The surface this binder covers is mostly helical: a strip of aromatic and aliphatic side chains, bordered by charged residues and ending in a cluster of asparagines. It belongs to a type I restriction modification DNA specificity domain-containing protein from Lactobacillaceae.

Target: MKLKEIGKITTGKTPSKNIKNAFGNYISFLTPKDFNGQRYSNITERSLSIEGVENVYNYIVKGPSVSVTCIGSDMGKTIFNEKDIISNQQINSISEIDSNINPMYLYYLLYTKRKQLHFIGSAQGSTMPILNKSDFGNLEFSFPSRKEQDIIVAKINSFDSKIEINNKINTNLIA

Starting binder: DYEKKFRKLEREFAEAEKEHAEKMAKLKSEKERERARKEFDKKQKRIFQKIVQPIFDYVEERLQ

The predicted pose of the binder on its target:
């Protein structure tokens, strides 16, 4: 199945510079700087204000969703969004995901594909890797039953949650 | 067998946690402690990749 057949593909958009006070505390504004190896996008450097969101209303990515960095030498990073987000143009996202697909399963599937994503983005002989909206939406994967997806996610989640706890312990020891 | 490999990696992860905790208890310099935290983070990520990648590789091969 292609990603565009599984859910809604969105390339992000930054609010117009003409919008005063576009940044605030309403909806997370996801950029490649926020991809630091963590699973969730619950903390971002910036968020949009209500005014900022109104300017880019059609680019809201509804949670749950999966976002991927798609431009640059360090592209192919994946993050999971539990809540609604808006991103800049360097990120492609899949949202409103078909009920036969576990969103967290799709997150881990794309997580394992970073080298493939980077290779596809580089295949045109460009010095700048890029995976545009069309190429992202045309990525094709096979899926087991929803039940098997849920079992796999539960197994992997036990480790990923432990990593998140260990990282909090390490950070708190600094603070 | 994925279940056998998964259990082996589960034990490897637990050992890495134990080793990190023992190391941190002995280190006195904050600079050395920060380096140890970075090394542990890298080790966690390597083990996690060894857990996740084979699961999806197996599923993909089976579904072909």
């Amino acid at each position: 199945m292609k990603l565009k057949e599984i859910g809604k593909i969105t390339t992000g958009k930054t609010p117009s510079k003409n919008i005063k006070n576009a940044f605030g505390n309403y909806i997370s504004f996801l950029t490649p700087k926020d991809f630091n190896g963590q699973r969730y996008s619950n903390i971002t450097e910036r968020s949009l204000s209500i005014e900022g969101v109104e300017n880019v209303y059609n680019y809201i990515v509804k949670g749950p969703s999966v976002s991927v960095t798609c431009i640059g030498s360090d592209m192919g990073k994946t993050i999971f969004n539990e809540k609604d987000i808006i991103s800049n143009q360097q990120i492609n996202s899949i949202s409103e995901i078909d009920s036969n697909i576990n969103p967290m399963y799709l997150y881990y599937l794309l997580y394992t594909k970073r080298k493939q994503l980077h290779f596809i983005g580089s295949a045109q002989g460009s010095t700048m890797p890029i995976l545009n909206k069309s190429d992202f939406g045309n990525l094709e994967f096979s899926f087991p039953s929803r039940k098997e997806q849920d079992i796999i996610v539960a197994k992997i989640n036990s480790f990923d949650s432990k990593i998140e706890i260990n990282n909090k312990i390490n950070t708190n020891l600094i603070a | 067998d994925y279940e056998k490999k998964f259990r082996k990696l589960e034990r490897e992860f637990a050992e890495a946690e134990k080793e990190h905790a023992e190391k941190m208890a002995k280190l006195k310099s904050e600079k050395e402690r920060e380096r140890a935290r970075k090394e542990f983070d890298k080790k966690q990520k390597r083990i996690f990749q060894k857990i996740v990648q084979p699961i999806f590789d197996y599923v993909e091969e089976r579904l072909q």

Nothing here was measured; every structure and outcome is a prediction. The minibinder has 64 residues and met the target with two helices. Residues numbered above 100 are the target's, and lower numbers are the binder's unless I say otherwise.

The first candidate, Ile55Val with Val59Leu, left the predicted hold on the target looser than at the start. On the second helix, Ile55 had rested against Ile152 and Ile156, whereas the shorter valine only grazed Ile152. Leu59 traded Pro144 for Tyr105 and Ile152. Thinner packing around the target's isoleucines may explain the loss.

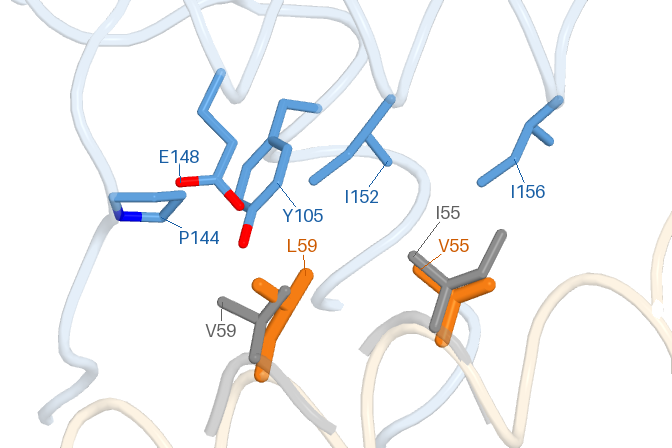
Ile55Val and Val59Leu near target Pro144, Ile152 and Ile156, with old side chains gray, new ones orange and target residues blue. Each close-up shows one of several predicted models, with close polar atoms joined by dashes; some don't hold up in repeat predictions, and the text doesn't count them.

Under Glu3Arg with Phe48Leu, predicted binding was better. Position 3, on the first helix, gave up its salt bridge to Lys155. Phe48 had spanned Tyr108, Tyr111, Ile156, Phe159, Asp160 and Ile163, while leucine kept only Asp160 and Ile163. However, Val52 now reached both tyrosines and Asp41 hydrogen-bonded to Asn167, so the smaller residue perhaps let the second helix seat better. Both swaps were carried forward.

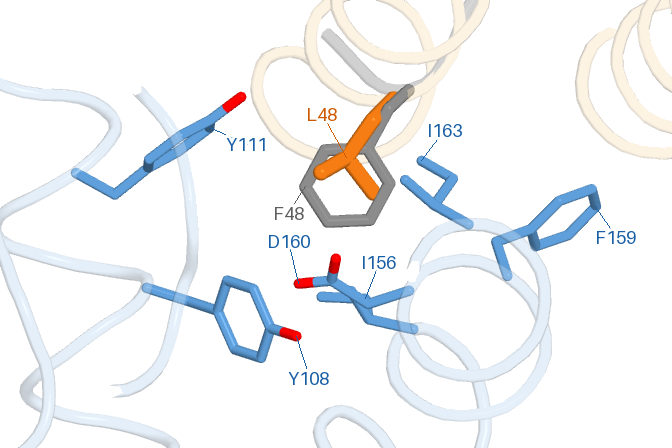
Phe48Leu among target Tyr108, Tyr111, Asp160 and Ile163.

After Phe13Ile with Phe56Met, modelled binding deteriorated relative to the best design so far. Isoleucine kept Phe159 and Lys162 but lost Ile163. Methionine stayed against Tyr105, Tyr108, Leu109 and Thr112 but lost Ile152, suggesting that a flexible chain filled this pocket less well than a ring.

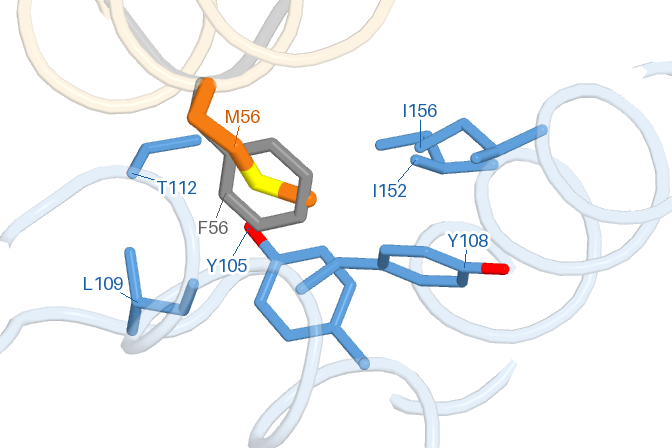
Phe56Met among target Tyr105, Tyr108, Leu109 and Ile152.

The computed effect of Phe13His with Gln49Arg was positive. Histidine kept Phe159 and Lys162 without reaching Ile163, and Arg49 lay against Tyr111 as glutamine had, now hydrogen-bonding to its backbone. Ile47 and Leu48 also settled onto Phe159. These gains apparently outweighed losing Glu10's contact with Phe159 and Glu17's salt bridge to Lys162. With both swaps added, this became the best design so far.

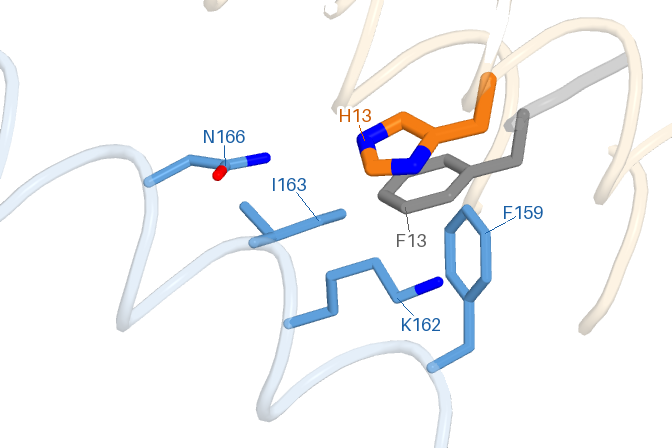
Phe13His beside target Phe159, Lys162 and Ile163.

Asp41Lys with Leu48Phe left the predicted hold far looser. Lysine lost aspartate's hydrogen bond to Asn167. The restored ring regained its broad contacts, but the bonds from His20 to Asn170 and Gln44 to Asn166 disappeared, so the extra packing seemingly could not offset a weakened polar end.

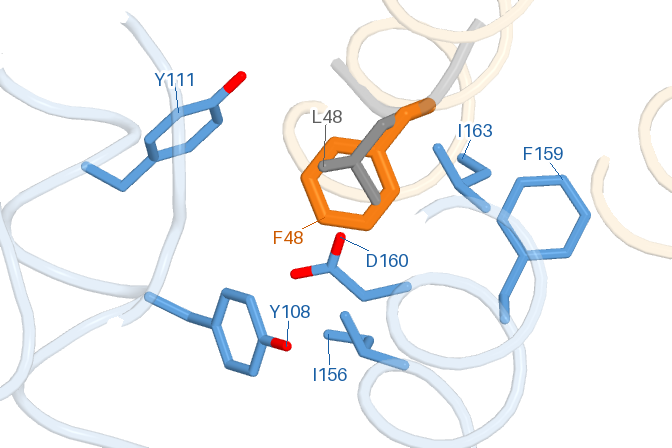
Leu48Phe among target Tyr108, Tyr111, Phe159 and Ile163.

Under Leu48Phe with Phe56Ile, expected binding was much worse. Phe48 again reached Tyr108 and Tyr111, but neither Ile56 nor its neighbour Ile55 held on to Ile152. A short, branched side chain probably could not span the pocket as the ring had.

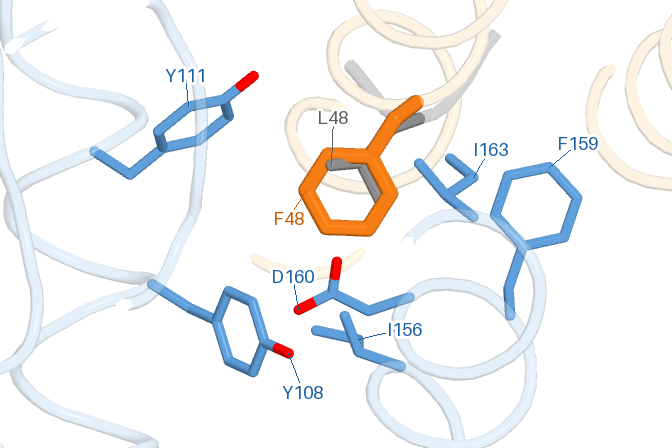
Leu48Phe near target Tyr108, Tyr111 and Ile156.

Modelled binding deteriorated sharply after Leu48Phe with Val52Ala. Valine had nestled against Tyr108, Tyr111 and Ile156, while alanine merely brushed Thr112, and Arg49 lost its backbone bond to Tyr111. Phe48 touched valine's former partners but apparently was no substitute.

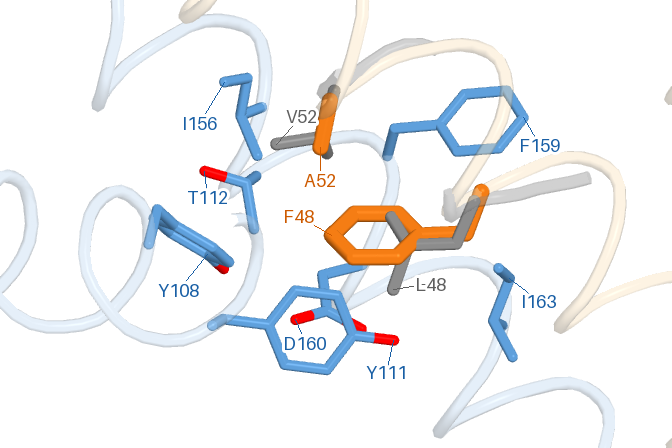
Leu48Phe and Val52Ala beside target Tyr108, Tyr111, Thr112 and Ile156.

The predicted effect of Gln44Ile with Ile47Leu was strongly negative. Ile44 preserved the packing against Ile163 but, lacking an amide, could not hydrogen-bond to Asn166 and Asn167. Leu47 came away from Phe159, and His20 and Arg37 lost their bonds to Asn170. Glutamine may help hold that whole polar end in place.

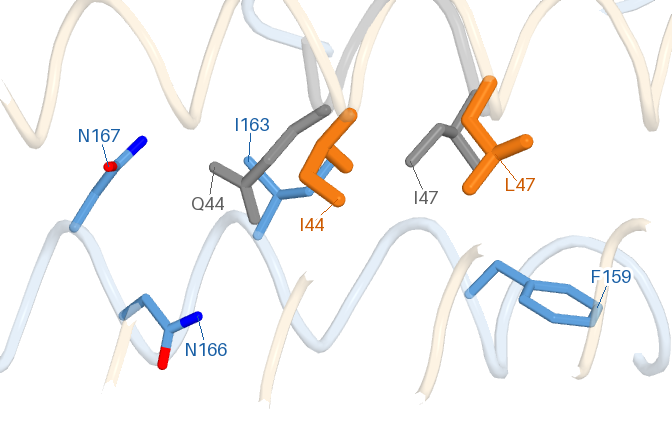
Gln44Ile and Ile47Leu near target Phe159, Ile163, Asn166 and Asn167.

His20Arg with Phe56Tyr made the computed hold far looser. Histidine had bonded to Asn170, and phenylalanine had occupied the largely nonpolar pocket by Leu109. This candidate could not be placed reliably on the target, so contacts cannot tell us whether the longer arginine or the added hydroxyl mattered.

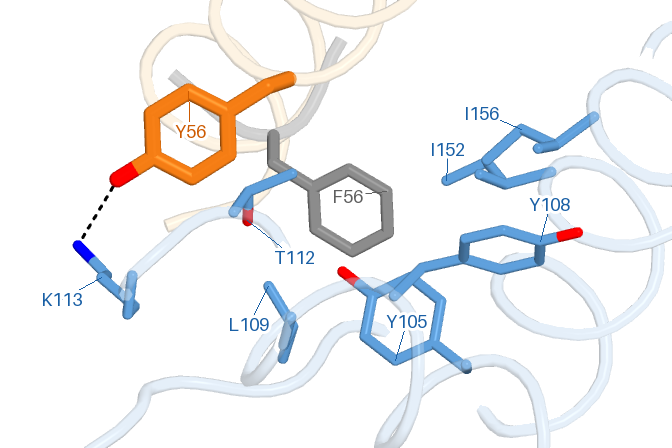
Phe56Tyr with target Tyr105, Tyr108, Leu109 and Thr112.

Under Leu48Phe with Ile55Val, predicted binding was much worse. Valine again lost Ile156 and scarcely met Ile152. Both Phe48 and Phe56 picked up Ile156, and Glu17 regained its salt bridge, a reminder that added contacts need not mean a better fit.

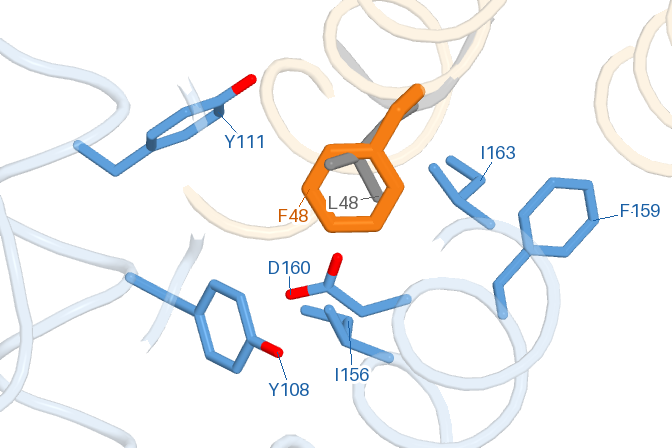
Leu48Phe beside target Ile156, Phe159 and Asp160.

After His13Phe with Leu48Phe, modelled binding declined. Both original rings recovered their old partners, including Ile163 for Phe13. Meanwhile Asp41 let go of Asn167, Ile47 of Phe159 and Val52 of Tyr108, as though the added bulk displaced nearby side chains.

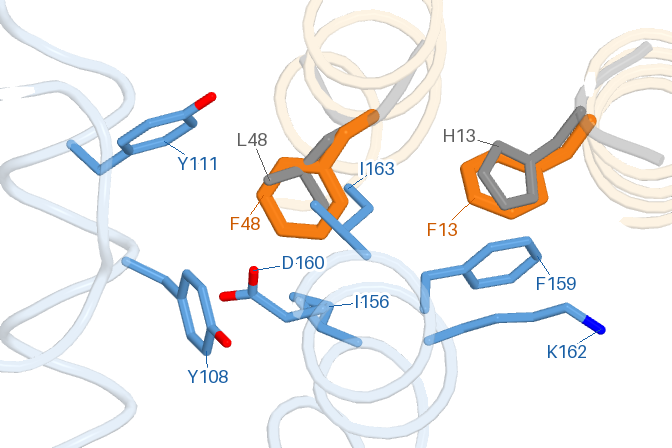
His13Phe and Leu48Phe among target Tyr108, Phe159, Lys162 and Ile163.

The computed effect of Arg37Ser with Gln44Ile was heavily negative. Arginine had lain along Asn170 and bonded to its backbone, whereas the short serine made no lasting contact. Ile44 kept only Ile163, and the bonds from Glu17 to Asn166 and His20 to Asn170 also went, stripping the asparagine cluster of most of its partners.

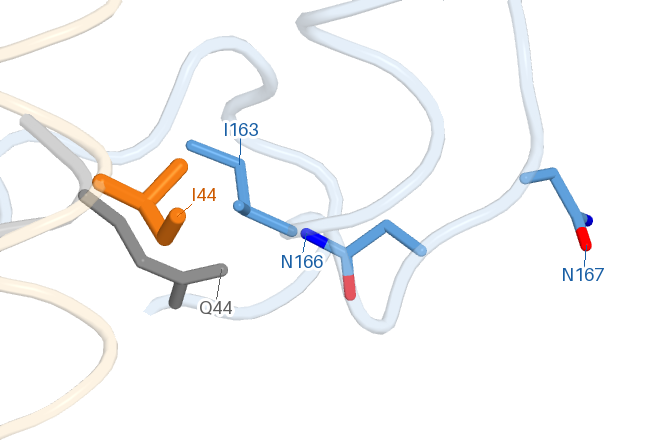
Gln44Ile facing target Ile163, Asn166 and Asn167.

Leu48Ala with Phe56Met left the expected hold much looser. No dependable arrangement of the complex emerged, so there are no new contacts to read. My guess is that trimming both side chains removed too much hydrophobic surface.

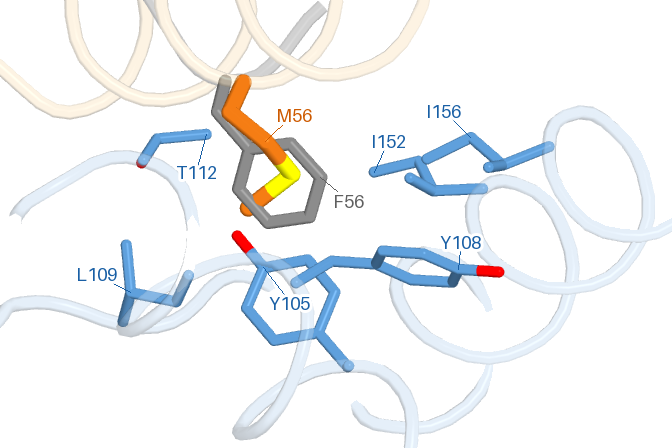
Phe56Met with target Tyr105, Leu109 and Ile152.

Under Arg37Gln with Lys45Gln, predicted binding was far worse. Gln37 only skimmed Asn167 and Asn170, losing arginine's backbone bond, and His20, Phe40 and Asp41 lost their asparagine contacts too. Gln45 kept lysine's contact with the target's loop residue Gly37 and added a bond to its backbone, apparently too little compensation.

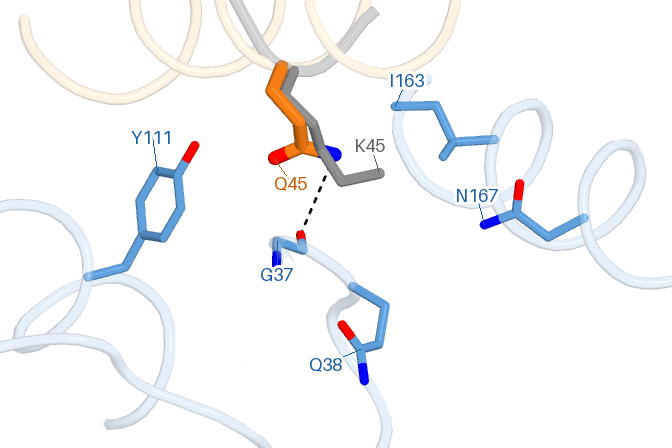
Lys45Gln beside target Gly37 and Gln38.

Modelled binding deteriorated after Asp41Ser with Ile55Tyr. Tyrosine still covered Ile152 and Ile156, while serine no longer bonded to Asn167. That missing bond is a plausible cause, though a cost from the larger ring cannot be excluded.

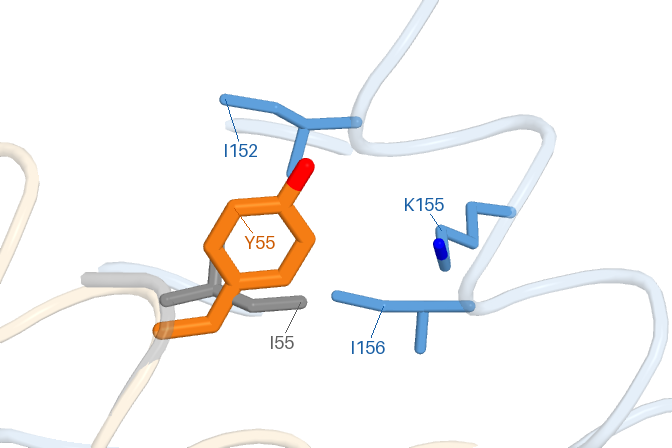
Ile55Tyr near target Ile152, Lys155 and Ile156.

The predicted effect of Arg37Lys with Phe56Ala was strongly negative. Lysine reproduced arginine's contacts with Asn170, but alanine vacated the pocket and only grazed Thr112 and Lys113. Arg49's backbone bond and Gln53's contact with Thr112 vanished as well. The missing ring seems the likelier cause.

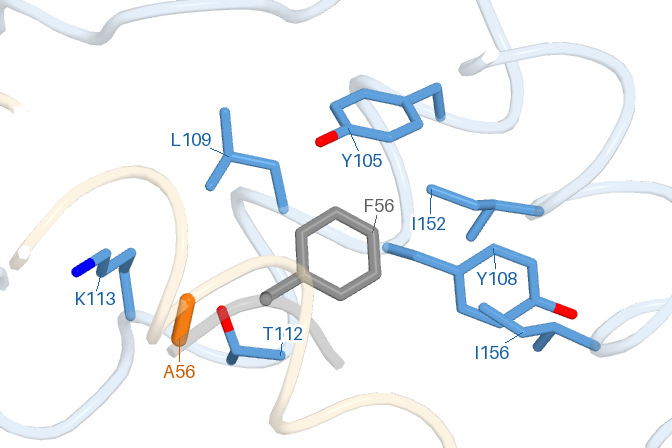
Phe56Ala among target Tyr105, Leu109, Thr112 and Lys113.

Lys45Leu with Phe56Met left the computed hold far looser. Leucine made only glancing contact with target Gly37 and Ile163, and methionine missed Leu109 and Ile152. Asp41 and Arg49 also lost their hydrogen bonds, suggesting poorer seating along the second helix.

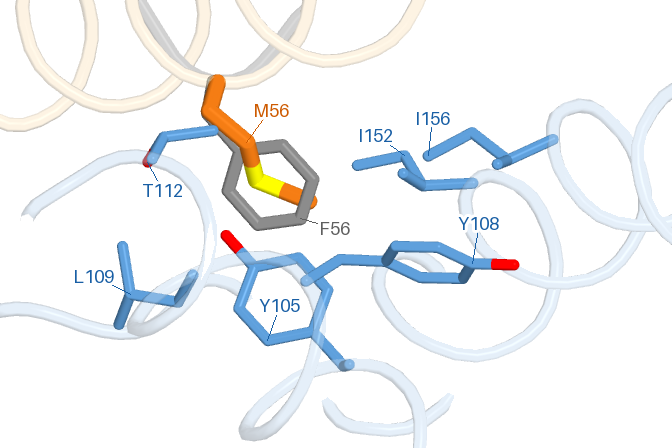
Phe56Met near target Tyr108, Leu109, Thr112 and Ile152.

The best design overall was therefore the fourth candidate, carrying Glu3Arg, Phe13His, Phe48Leu and Gln49Arg. It was predicted to bind better than the start, with a confidently modelled interface.

Final binder: DYRKKFRKLEREHAEAEKEHAEKMAKLKSEKERERARKEFDKKQKRILRKIVQPIFDYVEERLQ

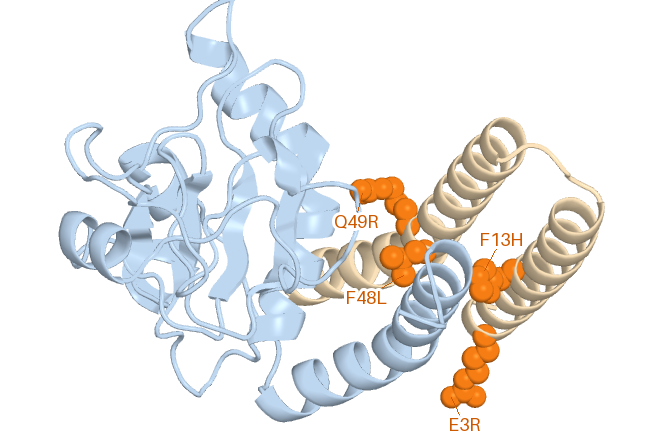
The final complex, with the target pale blue, the binder pale orange and the side chains changed from the start as orange spheres.

Swaps always came in pairs, so preferences at single positions are inferences. Along the hydrophobic strip, the predictions favored Phe56 in the pocket by Tyr105, Leu109 and Ile152, Ile55 over Ile152 and Ile156, and Val52 against Tyr108 and Tyr111. At position 48 they favored a medium-sized leucine, since every candidate that restored phenylalanine fared worse. His13 against Phe159 and Arg49 at the Tyr111 backbone were favored as a pair.

At the asparagine cluster, the predictions favored hydrogen-bonding side chains with enough reach: Glu17, His20, Asp41, Gln44 and a long, basic residue at 37. The salt bridges from Glu60 to Lys113 and Arg62 to Glu148 persisted but went untested. What the predictions argued against was replacing Phe56, shrinking 52 or 55, putting a ring or alanine at 48, and facing the asparagines with shortened or greasy side chains.